# Mutating a nanobody against a Bequatrovirus ASCH domain-containing protein

The target is an ASCH domain-containing protein from Bequatrovirus, and the sequence used here may be a single domain of it. The binder is a 121-residue nanobody (VHH).

Target sequence: MSTIHKRREEVVLEFHSDRKTCIGKLTLRGWRSTRTMLEEFYKQLEYYEHVECDDGTIVNEYDIMFIKITEEL

Starting nanobody: QVQLVESGGGVVQPGRSLRLSCAASGFKSRPIYMGWYRQAPGKQRELVASIDRYVGETNYADSVKGRFTISRDNSKNTMYLQMNSLKPEDTAVYYCAKLRLEDDEFIVEYWGQGTQVTVSS

Predicted complex (target, then binder):
């Protein structure tokens, strides 16, 4: 029987209103892959039409032009 | 009312270019995954290209890689397909589609009405 060392996956989503402006950040954490966590986030974003960022900032879906993804090192 | 409206189709000679547009309206929130499909006479619809509007990740069918480019303008809620070096084999009705990702497979949730692209001498 192998010992499984599970690591909590962490992904930082940066919400950008244009090329120069980051309007918020959200860290996704979980025991699932980055892709799975992103897909769950997309479902929540579509349903709620906003997101509460790590610092408490509320970012509306309509203000997000693109998302940059970085994984914690 | 949800709508996907394609435009930009036409008749062109081989080697020429066309740019297709797909305007999305009526969705509660902006579509996340969108794509272009095509259907040649007597064939099944096939995925040509897809895009994730937020992170910008794209995928292409092998038959169009290097010639076609999918892109988006999120301020206009519009997706584009730039088709360069067109071949007679590219002749088809091109459909815009709103997609959902389930178990690593795209499921088409909404289809556009289609726009004809004809590549012939």
């Amino acid at each position: 029987m192998s010992t499984i060392h599970k690591r909590r996956e962490e992904v930082v989503l940066e919400f950008h209103s244009d090329r120069k402006t980051c309007i918020g950040k959200l860290t996704l954490r979980g025991w699932r892959s980055t892709r799975t966590m992103l897909e769950e986030f997309y479902k929540q974003l579509e349903y709620y039409e906003h997101v509460e960022c790590d610092d408490g900032t509320i970012v509306n879906e309509y203000d997000i032009m693109f998302i940059k993804i970085t994984e914690e090192l | 009312q949800v709508q996907l409206v394609e435009s930009g189709g036409g008749v062109v000679q081989p080697g020429r270019s066309l740019r297709l547009s797909c305007a999305a309206s009526g969705f509660k929130s902006r579509p996340i995954y969108m794509g272009w499909y095509r259907q040649a006479p007597g064939k099944q619809r096939e995925l040509v290209a897809s895009i994730d509007r937020y992170v910008g990740e794209t995928n292409y069918a092998d038959s169009v890689k290097g010639r076609f480019t999918i892109s988006r303008d999120n301020s206009k809620n519009t997706m584009y397909l730039q088709m360069n070096s067109l071949k007679p084999e590219d002749t088809a009705v091109y459909y815009c589609a709103k997609l959902r990702l389930e178990d690593d497979e795209f499921i088409v949730e909404y289809w556009g009405q289609g726009t004809q692209v004809t590549v012939s001498s």

The site spans a target helix bearing R35, L38, E39, Y42, L45 and E46, and a stretch from E61 to I69 that runs from helix into strand. All three CDRs of the starting nanobody reach this surface, as does framework residue N74. Nothing here is measured: every structure and every change in binding is a model's prediction.

Each step mutates the template, meaning the best design so far. Numbering is sequential along each chain and follows no antibody scheme. From here on, residues belong to the nanobody unless marked as the target's.

## Step 1: V55->L

From what the model says, V55->L likely has no effect on binding. In CDR2, V55 rests against a hydrophobic patch formed by target L38, I67 and I69. Leucine keeps both isoleucines but loses target L38, while K98 gains a salt bridge to target E46. The loss and gain may cancel. The template keeps valine.

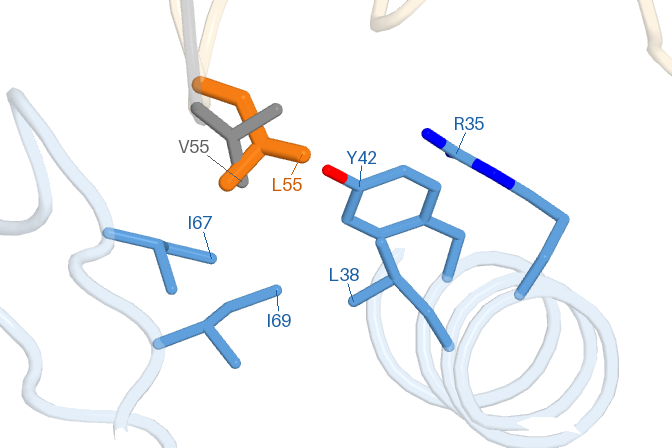
V55->L, with the old side chain in gray, the new one in orange, and target R35, L38, Y42, I67 and I69 in blue. Here and below, any dashes link polar atoms that lie close in one sampled model; the description keeps to bonds found in a majority of the models.

## Step 2: D52->E

D52->E is predicted to be favorable for binding. This CDR2 aspartate lies against target Y42 and hydrogen-bonds to it, and glutamate does the same. The contacts therefore do not explain the gain, though the extra methylene might let the carboxylate meet the tyrosine with less strain. E52 enters the template.

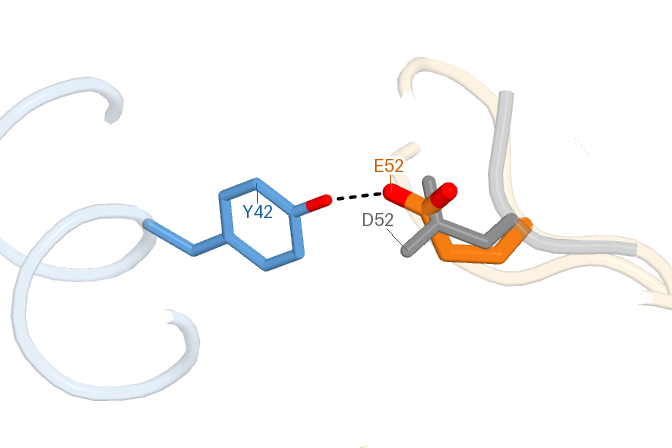
D52->E beside target Y42.

## Step 3: Y54->M

Given Y54->M, the variant is expected to fall short of the template in binding the target. Y54, in CDR2, nestles among target Y42, L45, I64 and I67, hydrogen-bonds to target E61, and pairs backbone to backbone with target I67. Methionine preserves the backbone bond and much of the packing, but loses target L45 and the bond to target E61, plausibly for want of a ring and hydroxyl.

Elsewhere, Y33 loses contact with target E39, and D104 comes close to that same like-charged residue. R53 gains a salt bridge to target E61 and a hydrogen bond to the backbone of target I64, apparently too little to compensate. Y54 stays.

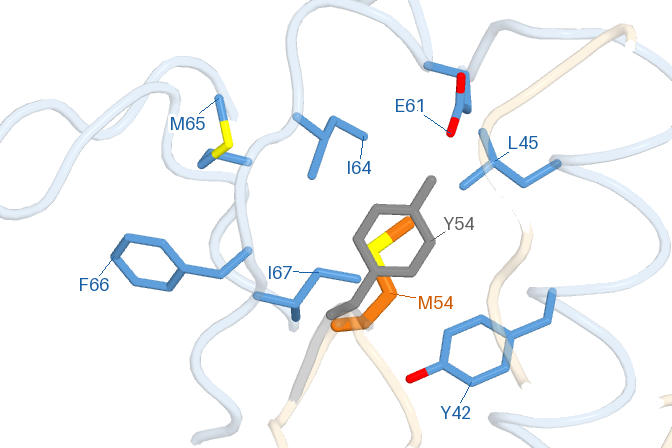
Y54->M among target Y42, L45, E61, I64 and I67.

## Step 4: E52->V

Following E52->V, the modelled complex shows severely impaired binding. Glutamate both touches and hydrogen-bonds to target Y42, whereas the valine variant cannot be placed reliably on the target. A short, nonpolar side chain cannot make that bond, which is a likely part of the cost. The template is unchanged.

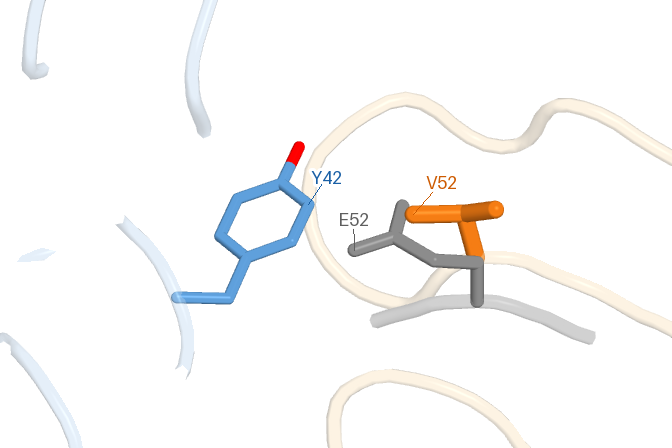
E52->V next to target Y42.

## Step 5: I32->G

On a quick pass, I32->G seems to hurt predicted binding badly. I32, in CDR1, leans on Y42 and E46 of the target helix. With glycine, the model finds no dependable arrangement of the complex. Removing the side chain takes away packing surface and may also loosen the loop. I32 is retained.

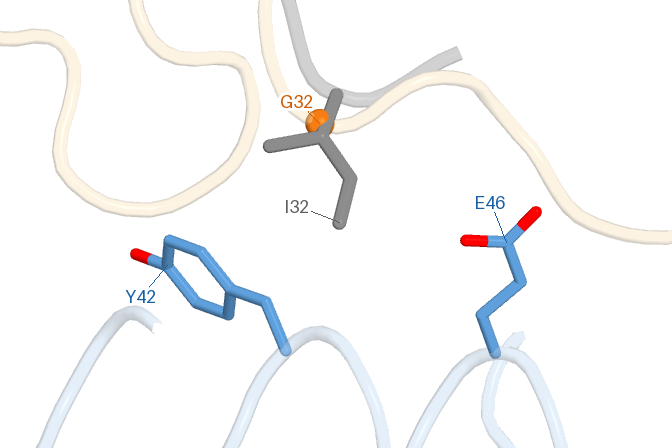
I32->G with target Y42 and E46.

## Step 6: E52->Q

Relative to the template, E52->Q is predicted to disfavor complex formation. Glutamine still touches target Y42 but no longer hydrogen-bonds to it, and Y54 slips off target I64. R53 picks up the same contacts as in step 3.

Since the two side chains are nearly the same size, the result points to the carboxylate, generally a stronger hydrogen-bond acceptor than an amide. Aspartate also makes the bond, consistent with this reading. E52 stays.

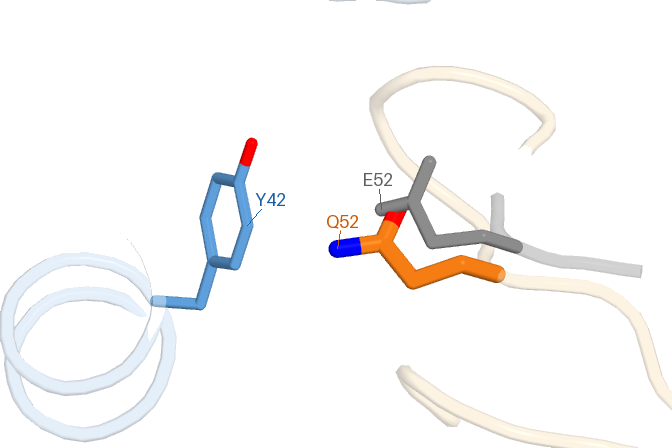
E52->Q alongside target Y42.

## Step 7: Y33->G

By the model's account, Y33->G likely diminishes binding sharply. In the template, this CDR1 tyrosine lies against target E39 and hydrogen-bonds to it. The glycine variant yields no trustworthy complex to inspect. Lost contacts and a more flexible loop are both possible causes. The template keeps Y33.

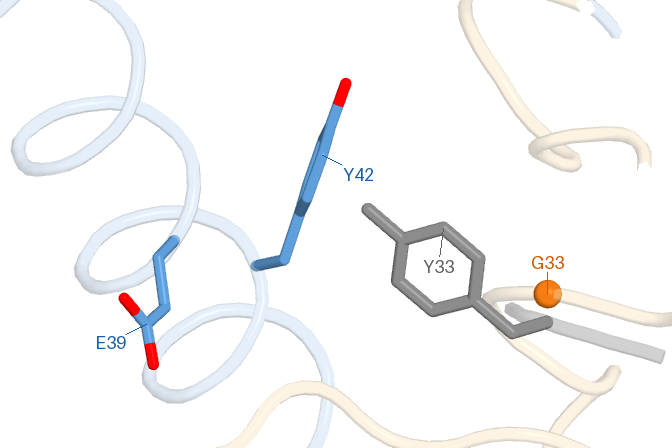
Y33->G with target E39 and Y42.

## Step 8: D104->E

D104->E is computed to be neutral for binding. In the template, this CDR3 aspartate only grazes target R35. Glutamate settles against that arginine, and its backbone hydrogen-bonds to target E39. However, Y33 gives up its contacts with target E39, and N74 loses its hydrogen bond to the backbone of target M65. The local gains seem to be paid for elsewhere, and D104 remains.

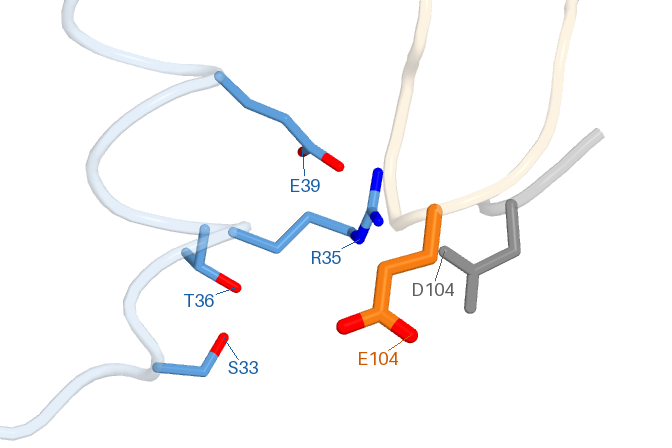
D104->E near target S33, R35, T36 and E39.

## Step 9: V55->W

With V55->W, the variant is expected to fall far short of the template in binding. In the current template, valine contacts only target I69. With tryptophan, no reliable binding mode emerges. The patch is hydrophobic, but a rigid indole is probably too bulky for the space available. The mutation is dropped.

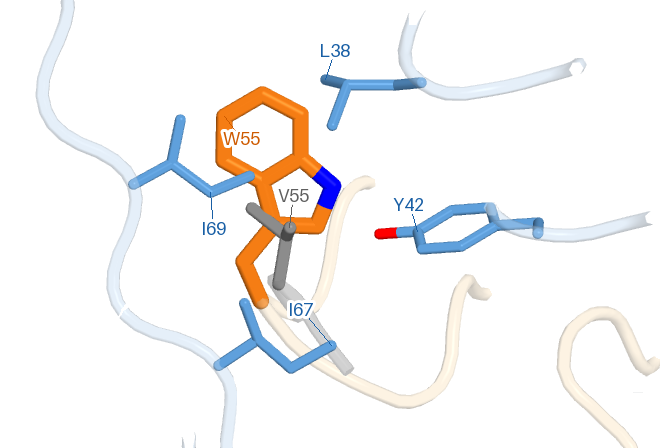
V55->W among target L38, Y42, I67 and I69.

## Step 10: L101->D

After L101->D, the complex shows impaired binding in the model. L101, in CDR3, rests on target E39. Aspartate forms a salt bridge with target R35, but replaces that packing with a negative charge close to target E39. Repulsion and the cost of desolvating a carboxylate may outweigh the bridge.

R30 also gains contact with target M65, and R53 again engages target E61 and I64, without rescuing the variant. The template is unchanged.

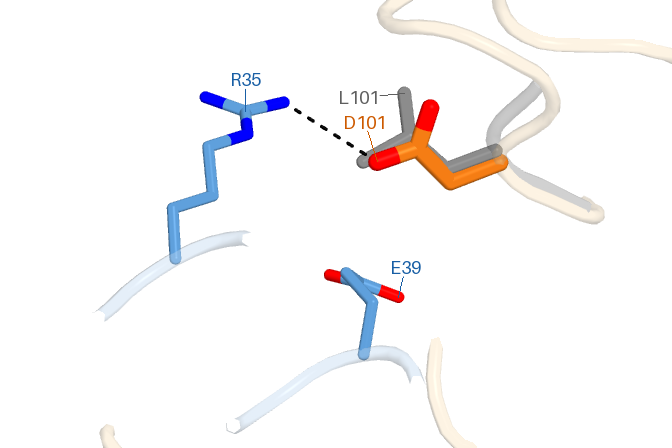
L101->D with target R35 and E39.

## Step 11: V55->I

At first look, V55->I seems to help predicted binding. Isoleucine holds the contact with target I69 and also reaches target L38, although R30 loses its hydrogen bond to the backbone of target Y62.

Isoleucine adds a carbon while keeping valine's beta branch. That shape may suit the patch, since the equally large leucine brings no gain in the starting design and tryptophan fares much worse. I55 joins E52 in the template.

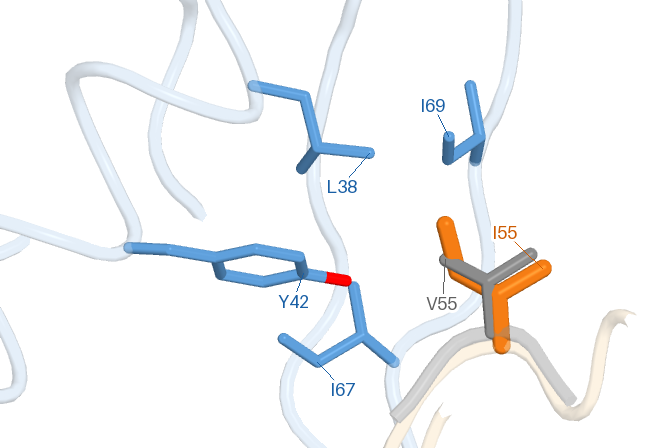
V55->I among target L38, Y42, I67 and I69.

## Step 12: Y54->P

Compared with the template, Y54->P is predicted to strongly disfavor complex formation. The model cannot settle on a placement for this variant. Proline lacks tyrosine's reach toward target L45 and E61. It also restricts the backbone and has no amide hydrogen, so it may disrupt the pairing with target I67. Y54 is kept.

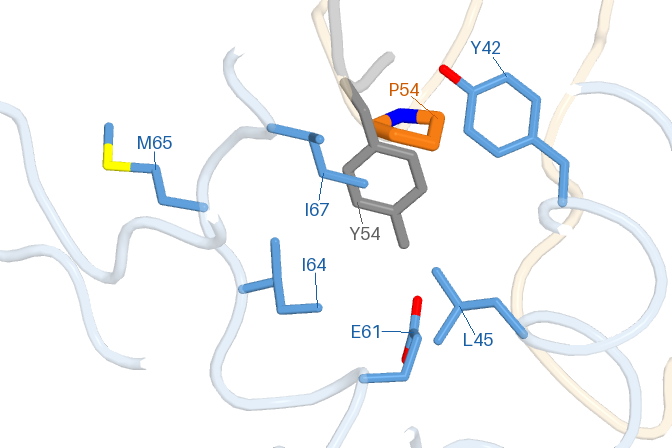
Y54->P with target Y42, L45, E61, I64, M65 and I67.

## Step 13: L101->V

According to the model, L101->V likely enhances binding. Leucine and valine both sit against target E39, so the contacts leave the gain unexplained. A compact side chain with fewer conformations may fit more cheaply, while avoiding the charge that aspartate brings. The template now carries E52, I55 and V101.

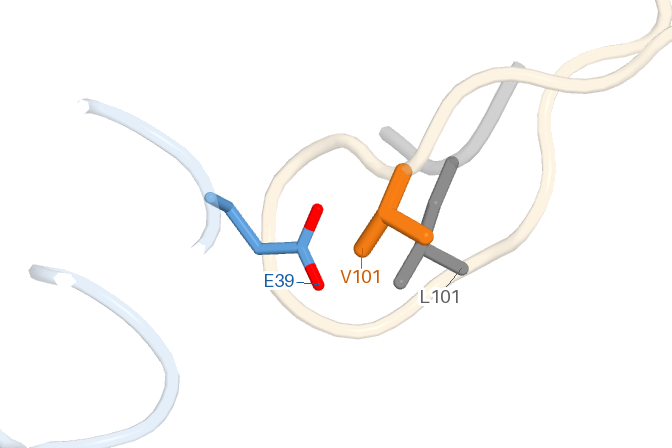
L101->V beside target E39.

## Step 14: I32->A

I32->A is predicted to be highly unfavorable for binding. Alanine still touches target Y42 but no longer reaches target E46, which S29 now contacts. E57 also loses its salt bridge to target R35. As with glycine, the likely problem is too little side chain to span neighboring turns of the helix. I32 stays.

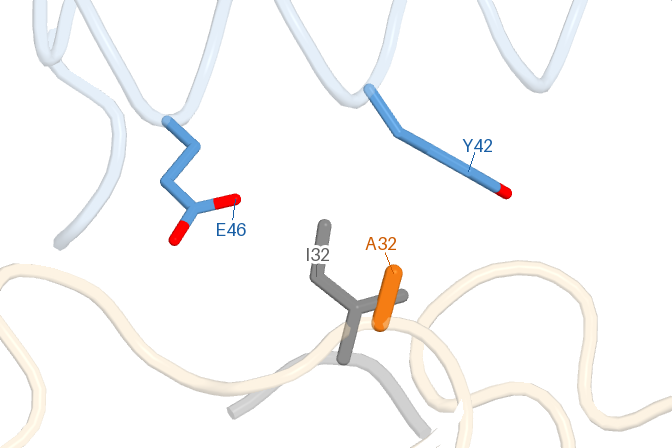
I32->A with target Y42 and E46.

## Step 15: Y54->P

Given Y54->P, this time alongside V101, the variant is expected to bind far less well than the template. Tyrosine has the same packing and hydrogen bonds as in step 12, and proline again leaves no credible complex. The change in CDR3 does not appear to make Y54 dispensable, and the template stands.

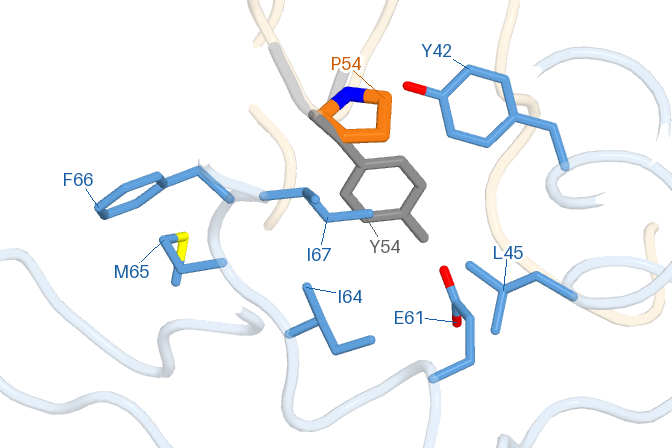
Y54->P among target Y42, L45, E61 and I64 through I67.

## Step 16: Y54->V

Following Y54->V, predicted binding is greatly impaired. The bound arrangement is too uncertain to read contacts from. Valine has the amide hydrogen that proline lacks, yet it also fares very poorly, which suggests that side-chain reach matters. The longer methionine retains contact with target Y42, I64 and I67 and costs less. Y54 remains.

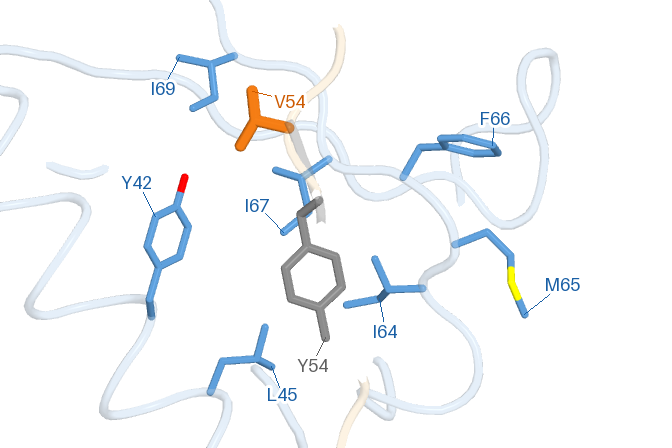
Y54->V with target Y42, L45, I64, I67 and I69.

## Step 17: I32->S

On a quick pass, I32->S seems to hurt modelled binding severely. Serine stays against target Y42 and trades the packing on target E46 for side-chain and backbone hydrogen bonds to it. S29 also bonds to the backbone of target E46. These polar contacts must compete with water and apparently cannot replace isoleucine's nonpolar bulk. The template keeps I32.

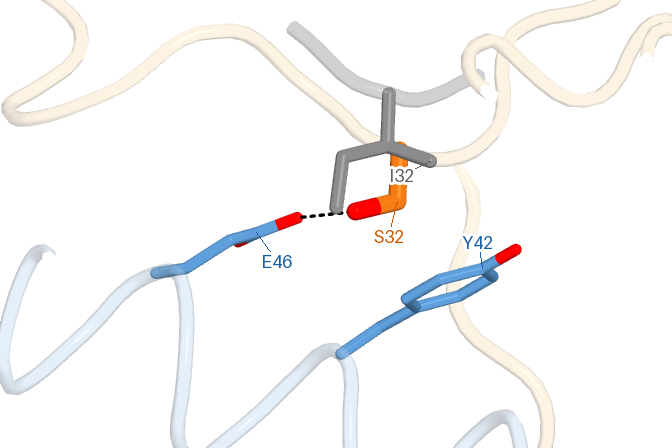
I32->S with target Y42 and E46.

## Final design

The best design is the template from step 13, carrying D52->E, V55->I and L101->V. It is predicted to bind far better than the starting nanobody, with moderate confidence in the modelled interface.

Final nanobody: QVQLVESGGGVVQPGRSLRLSCAASGFKSRPIYMGWYRQAPGKQRELVASIERYIGETNYADSVKGRFTISRDNSKNTMYLQMNSLKPEDTAVYYCAKLRVEDDEFIVEYWGQGTQVTVSS

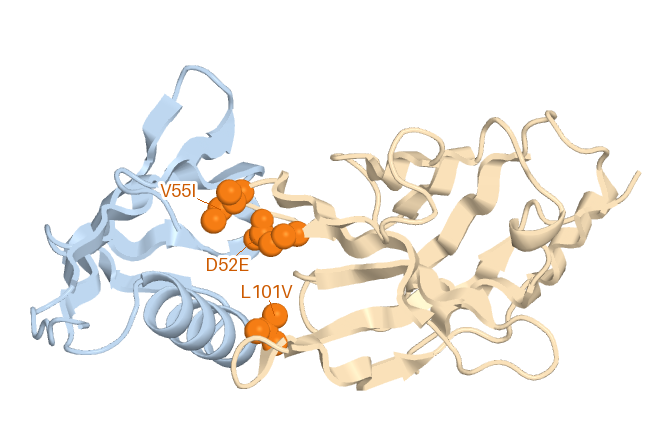
The whole final complex, with the target in pale blue, the nanobody in pale orange, and the side chains that differ from the start as orange spheres.

## What this target wants from a binder

The predictions favor an interface centered on target Y42, which I32, Y33, E52 and Y54 all contact in the final design. Position 54 does best with tyrosine, which combines broad packing with hydrogen bonds to target E61 and the backbone of target I67. Position 32 favors a substantial hydrophobic side chain, and position 52 a carboxylate, preferably glutamate. Tyrosine at 33 also appears important, though it is compared only with glycine.

Positions 55 and 101 favor modest, beta-branched hydrophobic residues: isoleucine against target I69 and valine against target E39. The contact between I55 and target L38 is absent from the final model, so it is a tentative explanation at best. Salt bridges link R30, E57, K98 and E102 to target E61, R35, E46 and K43, respectively, but no mutation tests them directly.

The predictions argue against shrinking positions 32 or 33, replacing Y54, removing the charge at 52, putting tryptophan at 55, or placing an acid at 101 beside target E39.